Antibody Fv mutations at a helical surface of a Nocardioides WXG100 protein

The binder covers a helical surface where alanine, valine, leucine and isoleucine side chains lie among acidic residues and arginines. This surface belongs to a WXG100 family type VII secretion target from an unclassified Nocardioides, and the sequence used may be one domain of it. All structures and binding effects here are computed, so experiments could show something different.

Target sequence: MNIRIDPARITSGADAIASRAADMAVRRLAIERSVDSLLTGWRGDAAAAFEAQWQEWRADADRVIDGLAASTDALRCARDDLSSGDVSVGETQDRIRGRLG

Starting Fv: VH: QVQLVQSGAEVKKPGSSVKVSCKASGGSLSIGAVSWVRQAPGQGLEWMGGIYPAAGETNYAQKFQGRVTITADESTSTAYMELSSLRSEDTAVYYCARAISMKLFLAFWGQGTLVTVSS VL: DIVMTQSPDSLAVSLGERATINCKSSQSLTYGSKKDNILAWYQQKPGQPPKLLIYWASTRASGVPDRFSGSGSGTDFTLTISSLQAEDVAVYYCQQGDPNRATFGQGTKVEIK

In silico complex, binder last:
């Protein structure tokens, strides 16, 4: 595969995704403060059920945020490989997957 | 490939404060927290607290609440830990470390800063 | 606060033999669908900072040899060194990393017999 990819555009895209991941992390942390405050004054079976669902949501949110951060690292690694010429011609289209983009 | 470089060793008197710096280089900021972990001579690892740089949100171990202040300056990619009201038992190597996720899995560590508290 | 307790405090193992370190938490470290165990293992050699070996209870960090493996869930976790090498002489720590704070085990010193 002989696709030419502009390293600056890869950097720009990775930085944008990283910025979104950081924004999500800020919001996720703020929500946790609100939930902690709510649960401090709340007891009983309903509170326990809510806390269990919150813990599941928190785990899922963190997984999404971590995945976005890992994607930016993957993009930067692919940029560096393409810039260094490590990618074998004709066989390496797999490094950046444009499934939705 | 983040590298963390800490400020040099310090000798302090009881009752004073110390501020240790931790500068990240070779990479961009991640979403993970910057943590401070200390180790007294011959002792284990003790987490003191950390900061999520983008949010500015800090968390402190209960033992250090009220004595430790952790800050970050994103413009210089530097985090700081200040410990006040020093006592001889605060003699330790102080490490900064950076997580690779929202969880505190500390993948990157500074070289450590020896703080000696002596009369 | 989640207390992390390691056993044994020290361990002497012959070269090439298996070393096993246990870690117990005072609370479950399993989050979400019970597959996320917020547990890490670190190696520390004298005069060096700790090095992350295992995270998510069983995922090896980059550059960590295959002889290191982590297992367990809930409150009981194990670090295994399948064939001890001379360079594996170190102190090993388990650590829980959620919610928004860390606590370390007291450490396990591994030595060559």
């Amino acid at each position: 595969m002989n696709i030419r990819i502009d390293p600056a555009r890869i950097t720009s895209g990775a930085d944008a995704i990283a910025s979104r991941a950081a924004d999500m992390a800020v919001r996720r942390l703020a929500i946790e403060r609100s939930v902690d405050s709510l649960l401090t004054g709340w007891r009983g079976d309903a509170a326990a059920a809510f806390e269990a669902q919150w813990q599941e949501w928190r785990a899922d949110a963190d997984r999404v945020i971590d995945g976005l951060a890992a994607s930016t690292d993957a993009l930067r690694c692919a940029r560096d490989d393409l810039s260094s010429g490590d990618v074998s011609v004709g066989e390496t289209q797999d490094r950046i997957r444009g499934r939705l983009g | 490939q983040v590298q963390l470089v800490q400020s040099g060793a310090e000798v302090k008197k009881p009752g004073s404060s110390v501020k240790v710096s931790c500068k990240a280089s070779g990479g961009s900021l991640s979403i993970g927290a910057v943590s401070w972990v200390r180790q007294a001579p011959g002792q284990g690892l003790e987490w003191m607290g950390g900061i999520y740089p983008a949010a500015g949100e800090t968390n402190y171990a209960q033992k250090f609440q009220g004595r430790v202040t952790i800050t970050a300056d994103e413009s210089t990619s530097t985090a700081y830990m200040e410990l006040s009201s020093l006592r001889s038992e605060d003699t330790a190597v102080y490490y900064c470390a950076r997580a690779i996720s929202m969880k505190l899995f500390l993948a990157f560590w500074g070289q450590g800063t020896l703080v000696t508290v002596s009369s | 606060d989640i207390v992390m307790t390691q056993s044994p405090d020290s361990l002497a193992v012959s070269l090439g033999e298996r070393a096993t370190i246990n870690c117990k938490s005072s609370q479950s470290l399993t989050y979400g669908s019970k597959k996320d165990n917020i547990l890490a293992w670190y190696q520390q050699k004298p005069g060096q900072p700790p090095k992350l070996l295992i995270y998510w209870a069983s995922t090896r960090a980059s550059g960590v040899p295959d002889r290191f493996s982590g297992s367990g869930s809930g409150t009981d976790f194990t670090l295994t060194i399948s064939s001890l090498q001379a360079e594996d002489v170190a102190v090993y720590y388990c650590q829980q990393g959620d919610p928004n704070r860390a606590t370390f085990g007291q450490g396990t010193k591994v030595e060559i017999k």

Numbering is sequential along each chain and follows no antibody scheme. Binder residues are marked heavy-chain or light-chain, and all others belong to the target. Each candidate is made from and compared with the reference, the best design so far, which is initially the starting Fv.

The first candidate combines heavy-chain K103R in CDR-H3 with light-chain Y31W in CDR-L1, and the predicted consequence is weakened binding. Heavy-chain Lys103 rests against Asp62 and forms a salt bridge with it, close to the like charges of Arg28 and Arg58. Arginine keeps the bridge but not the packing, and remains near Arg58. The light-chain tryptophan, like the tyrosine before it, only grazes Arg58 and Ala59. Neither larger side chain finds a new partner, and the loss cannot be assigned to either alone.

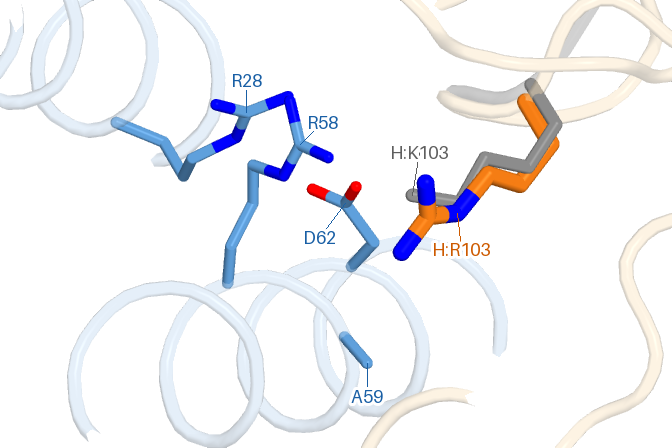
Heavy-chain K103R is shown with target Arg28, Arg58 and Asp62, with the old side chain in gray, the new one in orange and target residues in blue. Dashes in these pictures mark polar contacts in a single prediction; the text goes by what most predictions agree on, which may be fewer bonds.

With heavy-chain E57W in CDR-H2, predicted affinity is seemingly lower than that of the reference. The glutamate lies against Leu29 and Arg33 and pairs with the arginine's charge. Tryptophan retains only Leu29, and the salt bridge from light-chain Asp98 to Arg58 also disappears. A bulky ring appears to be a poor substitute for a polar group that reaches Arg33.

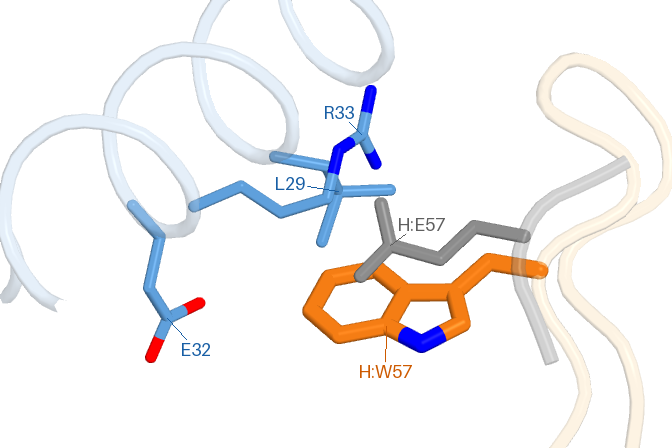
Heavy-chain E57W is shown with target Leu29, Glu32 and Arg33.

The modelled affinity of heavy-chain A55M, also in CDR-H2, probably sinks below that of the reference. The alanine touches Val26, and methionine extends to Leu29 as well. However, the pose shifts: heavy-chain Glu57 leaves Leu29, light-chain Asp98 parts from Arg58, and light-chain Asn100 loses its hydrogen bond to Glu32. The extra bulk may displace the Fv.

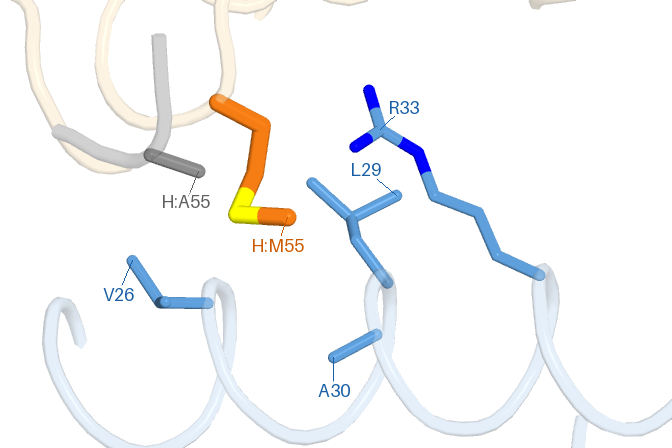
Heavy-chain A55M is shown with target Val26, Leu29, Ala30 and Arg33.

Pairing heavy-chain I31L in CDR-H1 with heavy-chain A55V has the predicted consequence of weaker binding. The isoleucine sits against Ala21, Ile65 and Ala69, whereas leucine gives up Ile65 and adds Ala18 and Ala22. The valine still meets Val26. The pose shifts with the same losses elsewhere as for A55M, which suggests limited room at heavy-chain position 55, although the leucine may contribute.

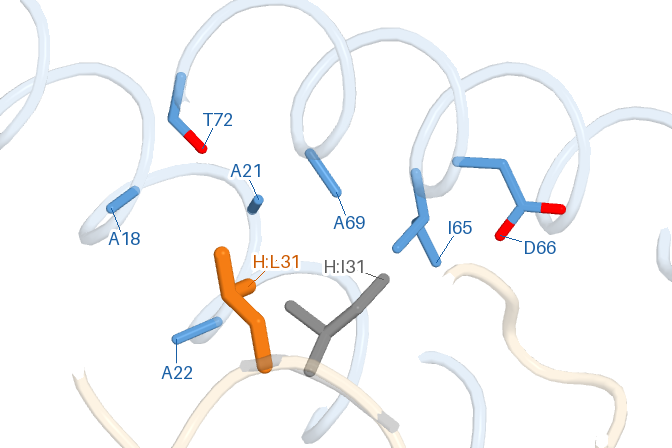
Heavy-chain I31L is shown with target Ala18, Ala21, Ala22, Ile65 and Ala69.

For heavy-chain Y52L in CDR-H2 together with heavy-chain S101H in CDR-H3, computed affinity appears far lower than the reference's. In the reference, the tyrosine leans on Leu29 and the serine fits against Asp66. The candidate cannot be placed reliably on the target, so its contacts are unknown. Removing the aromatic ring or crowding Asp66 could each be responsible.

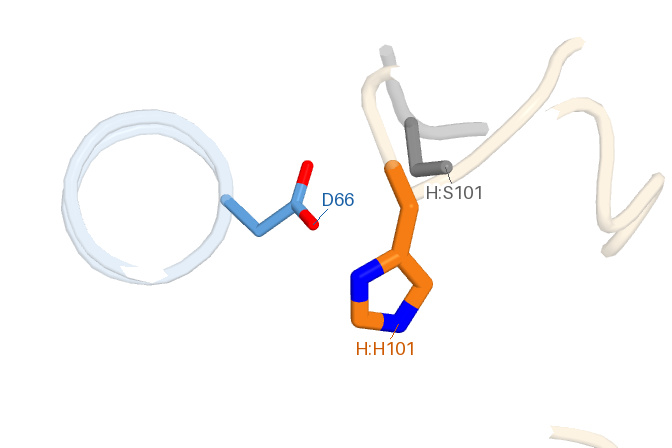
Heavy-chain S101H is shown with target Asp66.

With heavy-chain K103Q and light-chain S33Y in CDR-L1, predicted affinity probably stays level with the reference. Glutamine replaces the salt bridge to Asp62 with a hydrogen bond and removes the positive charge near Arg28 and Arg58. The tyrosine, like the serine, only brushes Glu56. Relief of repulsion may offset the weaker pairing with Asp62. The tie leaves the reference unchanged.

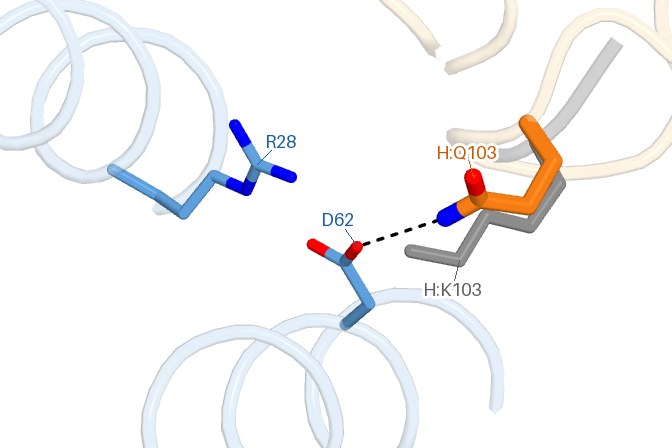
Heavy-chain K103Q is shown with target Arg28 and Asp62.

The predicted consequence of heavy-chain M102W in CDR-H3 is greatly weakened binding. The methionine nestles among Ala25, Leu29, Asp62 and Ile65, while its backbone forms a hydrogen bond with Asp66. With tryptophan, no dependable binding arrangement emerges. This largely nonpolar site probably accommodates a slender, flexible chain much more easily than a rigid double ring.

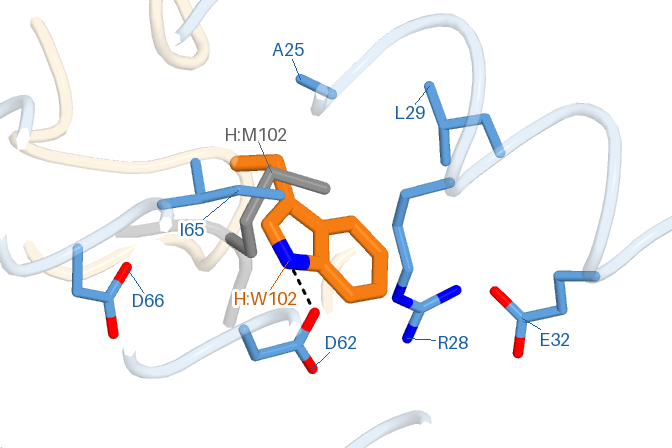
Heavy-chain M102W is shown with target Ala25, Leu29, Asp62, Ile65 and Asp66.

Light-chain S33L seemingly has about the same modelled affinity as the reference. Where serine skims Glu56, leucine lies against Asp60 and forms a backbone hydrogen bond to it. Light-chain Gly32 also gains a backbone hydrogen bond to Glu56, and light-chain Pro99 settles against Arg58. These additions bring no clear benefit, consistent with a tolerant position at the edge of the interface, and the leucine is not kept.

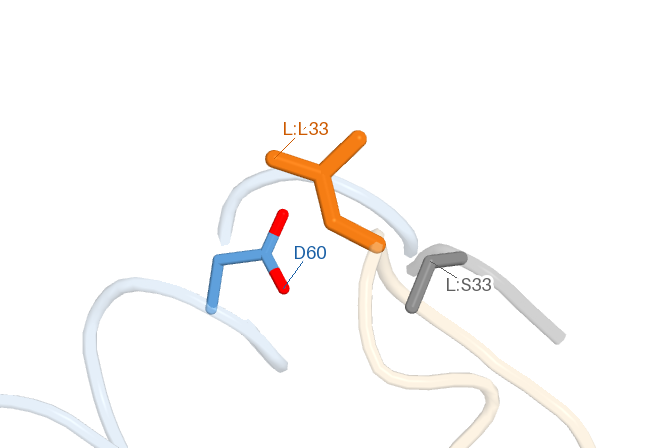
Light-chain S33L is shown with target Asp60, with the old binder superposed on the new pose.

With light-chain G32N in CDR-L1, predicted affinity probably falls below the reference. Glycine makes only glancing contact with Gln55, Glu56 and Ala59, while asparagine presses against Ala59. Light-chain Tyr31 gains a hydrogen bond to Arg28, among other additions, but heavy-chain Ile31 leaves Ile65 and the light-chain links to Arg58 and Glu32 are lost. A side chain in place of this glycine may alter how the loop sits.

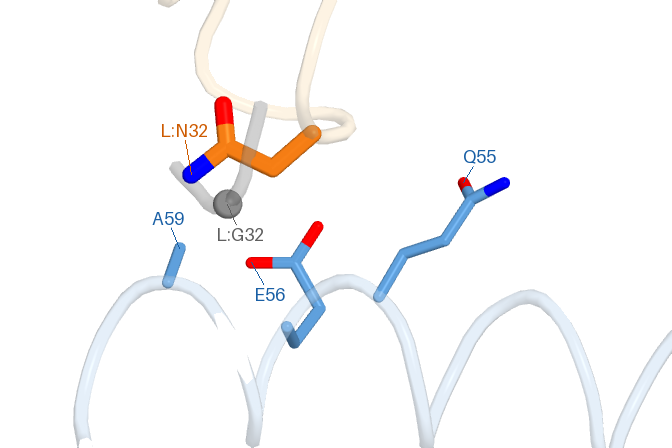
Light-chain G32N is shown with target Gln55, Glu56 and Ala59.

Light-chain N100V in CDR-L3 is predicted to result in preserved binding. Valine cannot make the asparagine's hydrogen bond to Glu32 and finds no lasting contact of its own. The bridge between light-chain Asp98 and Arg58 also goes. Both interactions thus seem dispensable, so their loss alone is unlikely to explain the earlier declines. The reference stands.

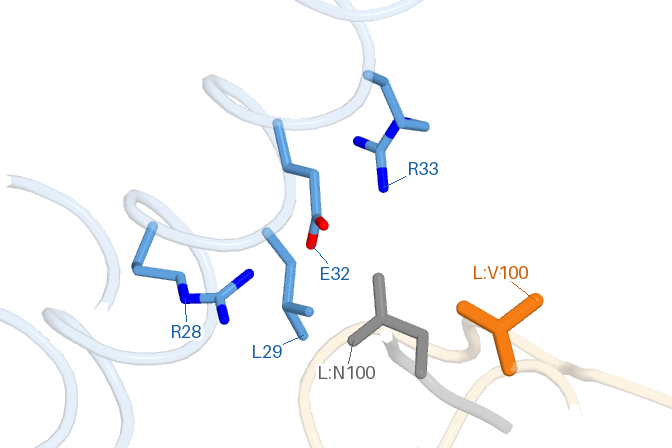
Light-chain N100V is shown with target Arg28, Leu29, Glu32 and Arg33.

For light-chain P99D in CDR-L3, computed affinity appears about the same as the reference's. The proline lies just within reach of Glu32 and Arg58. Aspartate forms a salt bridge with Arg58 but also brings its negative charge near Glu32, and heavy-chain Glu57 loses touch with Leu29. Attraction and repulsion plausibly cancel, and the mutation is not carried forward.

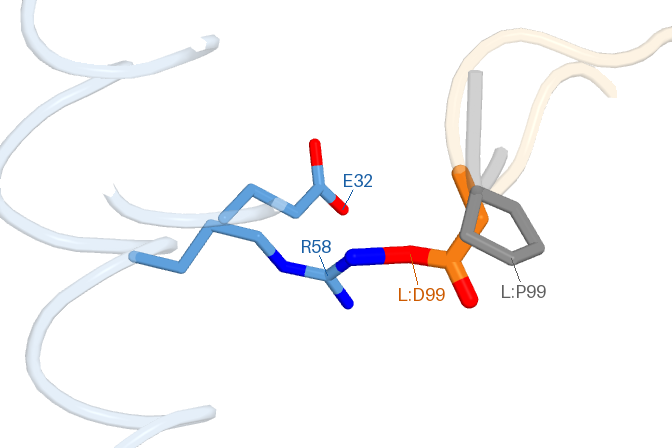
Light-chain P99D is shown with target Glu32 and Arg58.

When heavy-chain Y52M is combined with light-chain Y31L, predicted affinity probably drops below the reference. The heavy-chain tyrosine normally rests on Leu29, and the light-chain one lightly touches Gln55, Arg58 and Ala59. The candidate's placement is too uncertain to give new contacts. Both candidates that replace heavy-chain Tyr52 fare poorly, hinting that its ring matters, but each carries a second mutation.

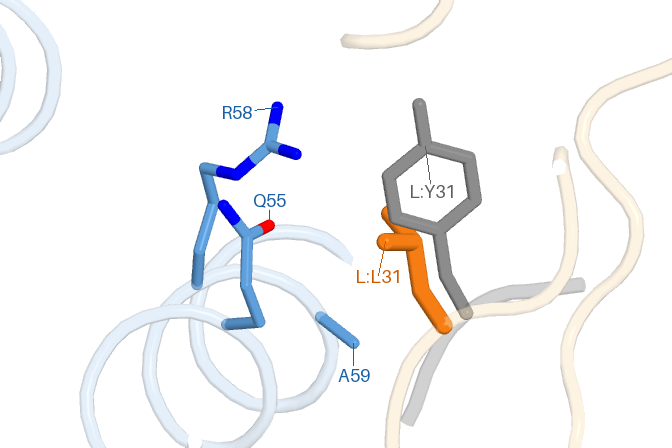
Light-chain Y31L is shown with target Gln55, Arg58 and Ala59.

The expected consequence of heavy-chain E57D with light-chain G32R is weakened binding. Again the complex cannot be modelled with confidence. Aspartate keeps the glutamate's charge but may be too short to span Leu29 and Arg33, while arginine puts a long side chain where asparagine was already unfavorable. Either change could account for the result.

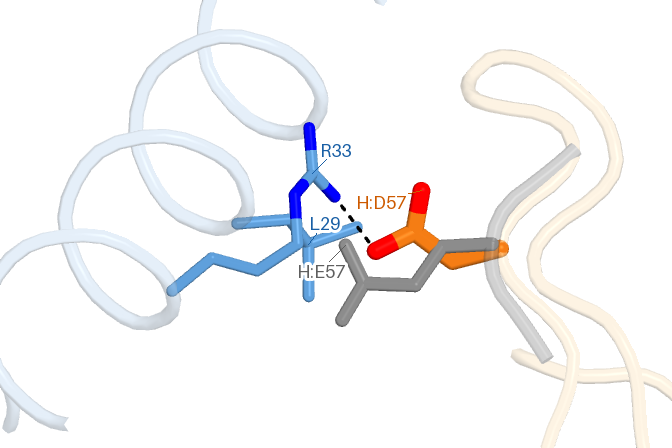
Heavy-chain E57D is shown with target Leu29 and Arg33.

With heavy-chain G32L in CDR-H1 and light-chain N100Y, predicted affinity is seemingly far higher than the reference's. The glycine has no stable target contact, whereas leucine lies against Ala69. Heavy-chain Ile31 trades Ile65 for Ala18, and heavy-chain Arg98 gains a salt bridge with Asp73. The light-chain tyrosine loses the asparagine's hydrogen bond to Glu32 and has no persistent contact in this model, and light-chain Asp98 separates from Arg58. The contacts point toward better nonpolar coverage by CDR-H1, but neither mutation is tested alone. Both are carried forward in the new reference.

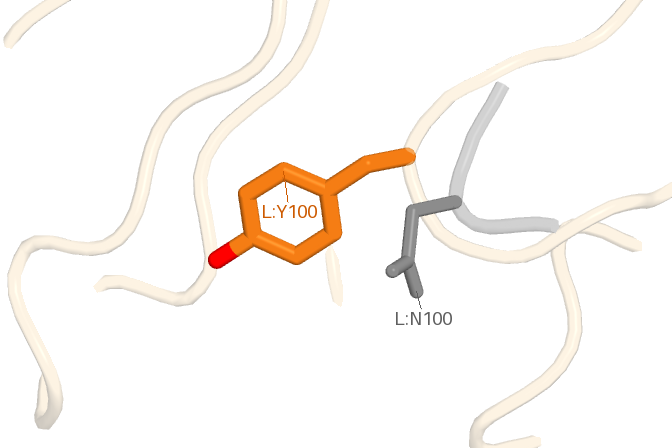
Light-chain N100Y is shown with the old binder superposed on the new pose and no target residue near enough to draw.

The modelled affinity of heavy-chain S30N in CDR-H1 probably remains level with this reference. Serine and asparagine both merely skim Ala18 and Ala22, whose methyl side chains offer no hydrogen-bonding partner. The serine is retained.

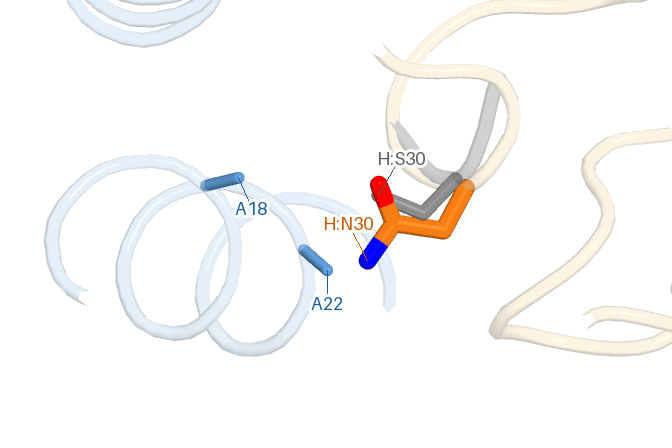
Heavy-chain S30N is shown with target Ala18 and Ala22.

The predicted consequence of heavy-chain E57Q is strengthened binding. Glutamine keeps the glutamate's contact with Leu29 and exchanges the salt bridge to Arg33 for a hydrogen bond. Together with the tryptophan and aspartate candidates, this suggests that reach and polarity matter more here than charge. The contacts do not explain the gain itself, although a neutral amide may cost less to shield from water beside Leu29. This candidate becomes the reference.

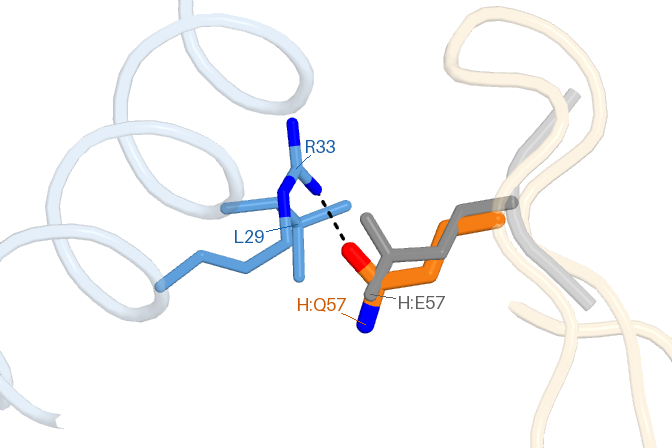
Heavy-chain E57Q is shown with target Leu29 and Arg33.

The best design overall carries heavy-chain G32L and E57Q with light-chain N100Y. It is predicted to bind far better than the starting Fv, and its interface is modelled with confidence. In this model, light-chain Tyr100 does lie against Glu32 and forms a hydrogen bond with it, so it may contribute directly.

Final Fv: VH: QVQLVQSGAEVKKPGSSVKVSCKASGGSLSILAVSWVRQAPGQGLEWMGGIYPAAGQTNYAQKFQGRVTITADESTSTAYMELSSLRSEDTAVYYCARAISMKLFLAFWGQGTLVTVSS VL: DIVMTQSPDSLAVSLGERATINCKSSQSLTYGSKKDNILAWYQQKPGQPPKLLIYWASTRASGVPDRFSGSGSGTDFTLTISSLQAEDVAVYYCQQGDPYRATFGQGTKVEIK

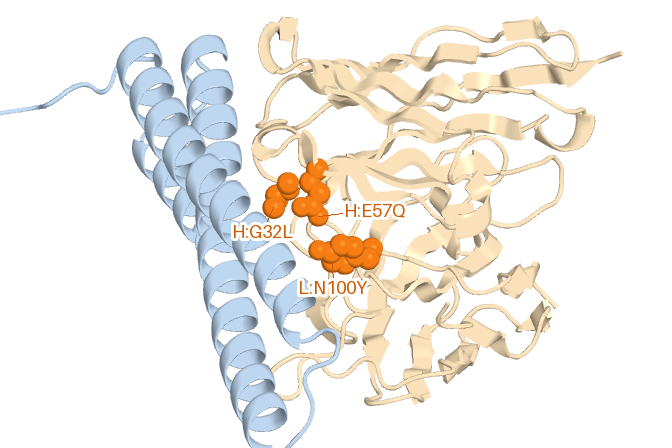
The whole final complex is shown with the target in pale blue, the binder in pale orange and side chains that differ from the start as orange spheres.

The predictions favor a binder whose heavy chain covers the target's nonpolar patches with closely fitting side chains. Flexible heavy-chain Met102 occupies the site between Ala25, Leu29 and Ile65. Aliphatic heavy-chain Ile31 and Leu32 together cover Ala18, Ala21, Ala22 and Ala69. Small heavy-chain Ala55 suits Val26, and aromatic heavy-chain Tyr52 is probably worth keeping against Leu29.

Around these patches, the models favor polar partners that need not all be charged. Heavy-chain Gln57 reaches Arg33, heavy-chain Ser101 meets Asp66, and lysine or possibly glutamine at heavy-chain position 103 serves Asp62. Salt bridges join heavy-chain Arg98 to Asp73 and light-chain Asp36 to Arg63, although neither is tested by mutation. Light-chain positions 33 and 99 and heavy-chain position 30 appear tolerant, with little to gain from the replacements tried. The predictions argue against tryptophan at heavy-chain positions 57 and 102, added bulk at heavy-chain position 55, and replacement of light-chain Gly32.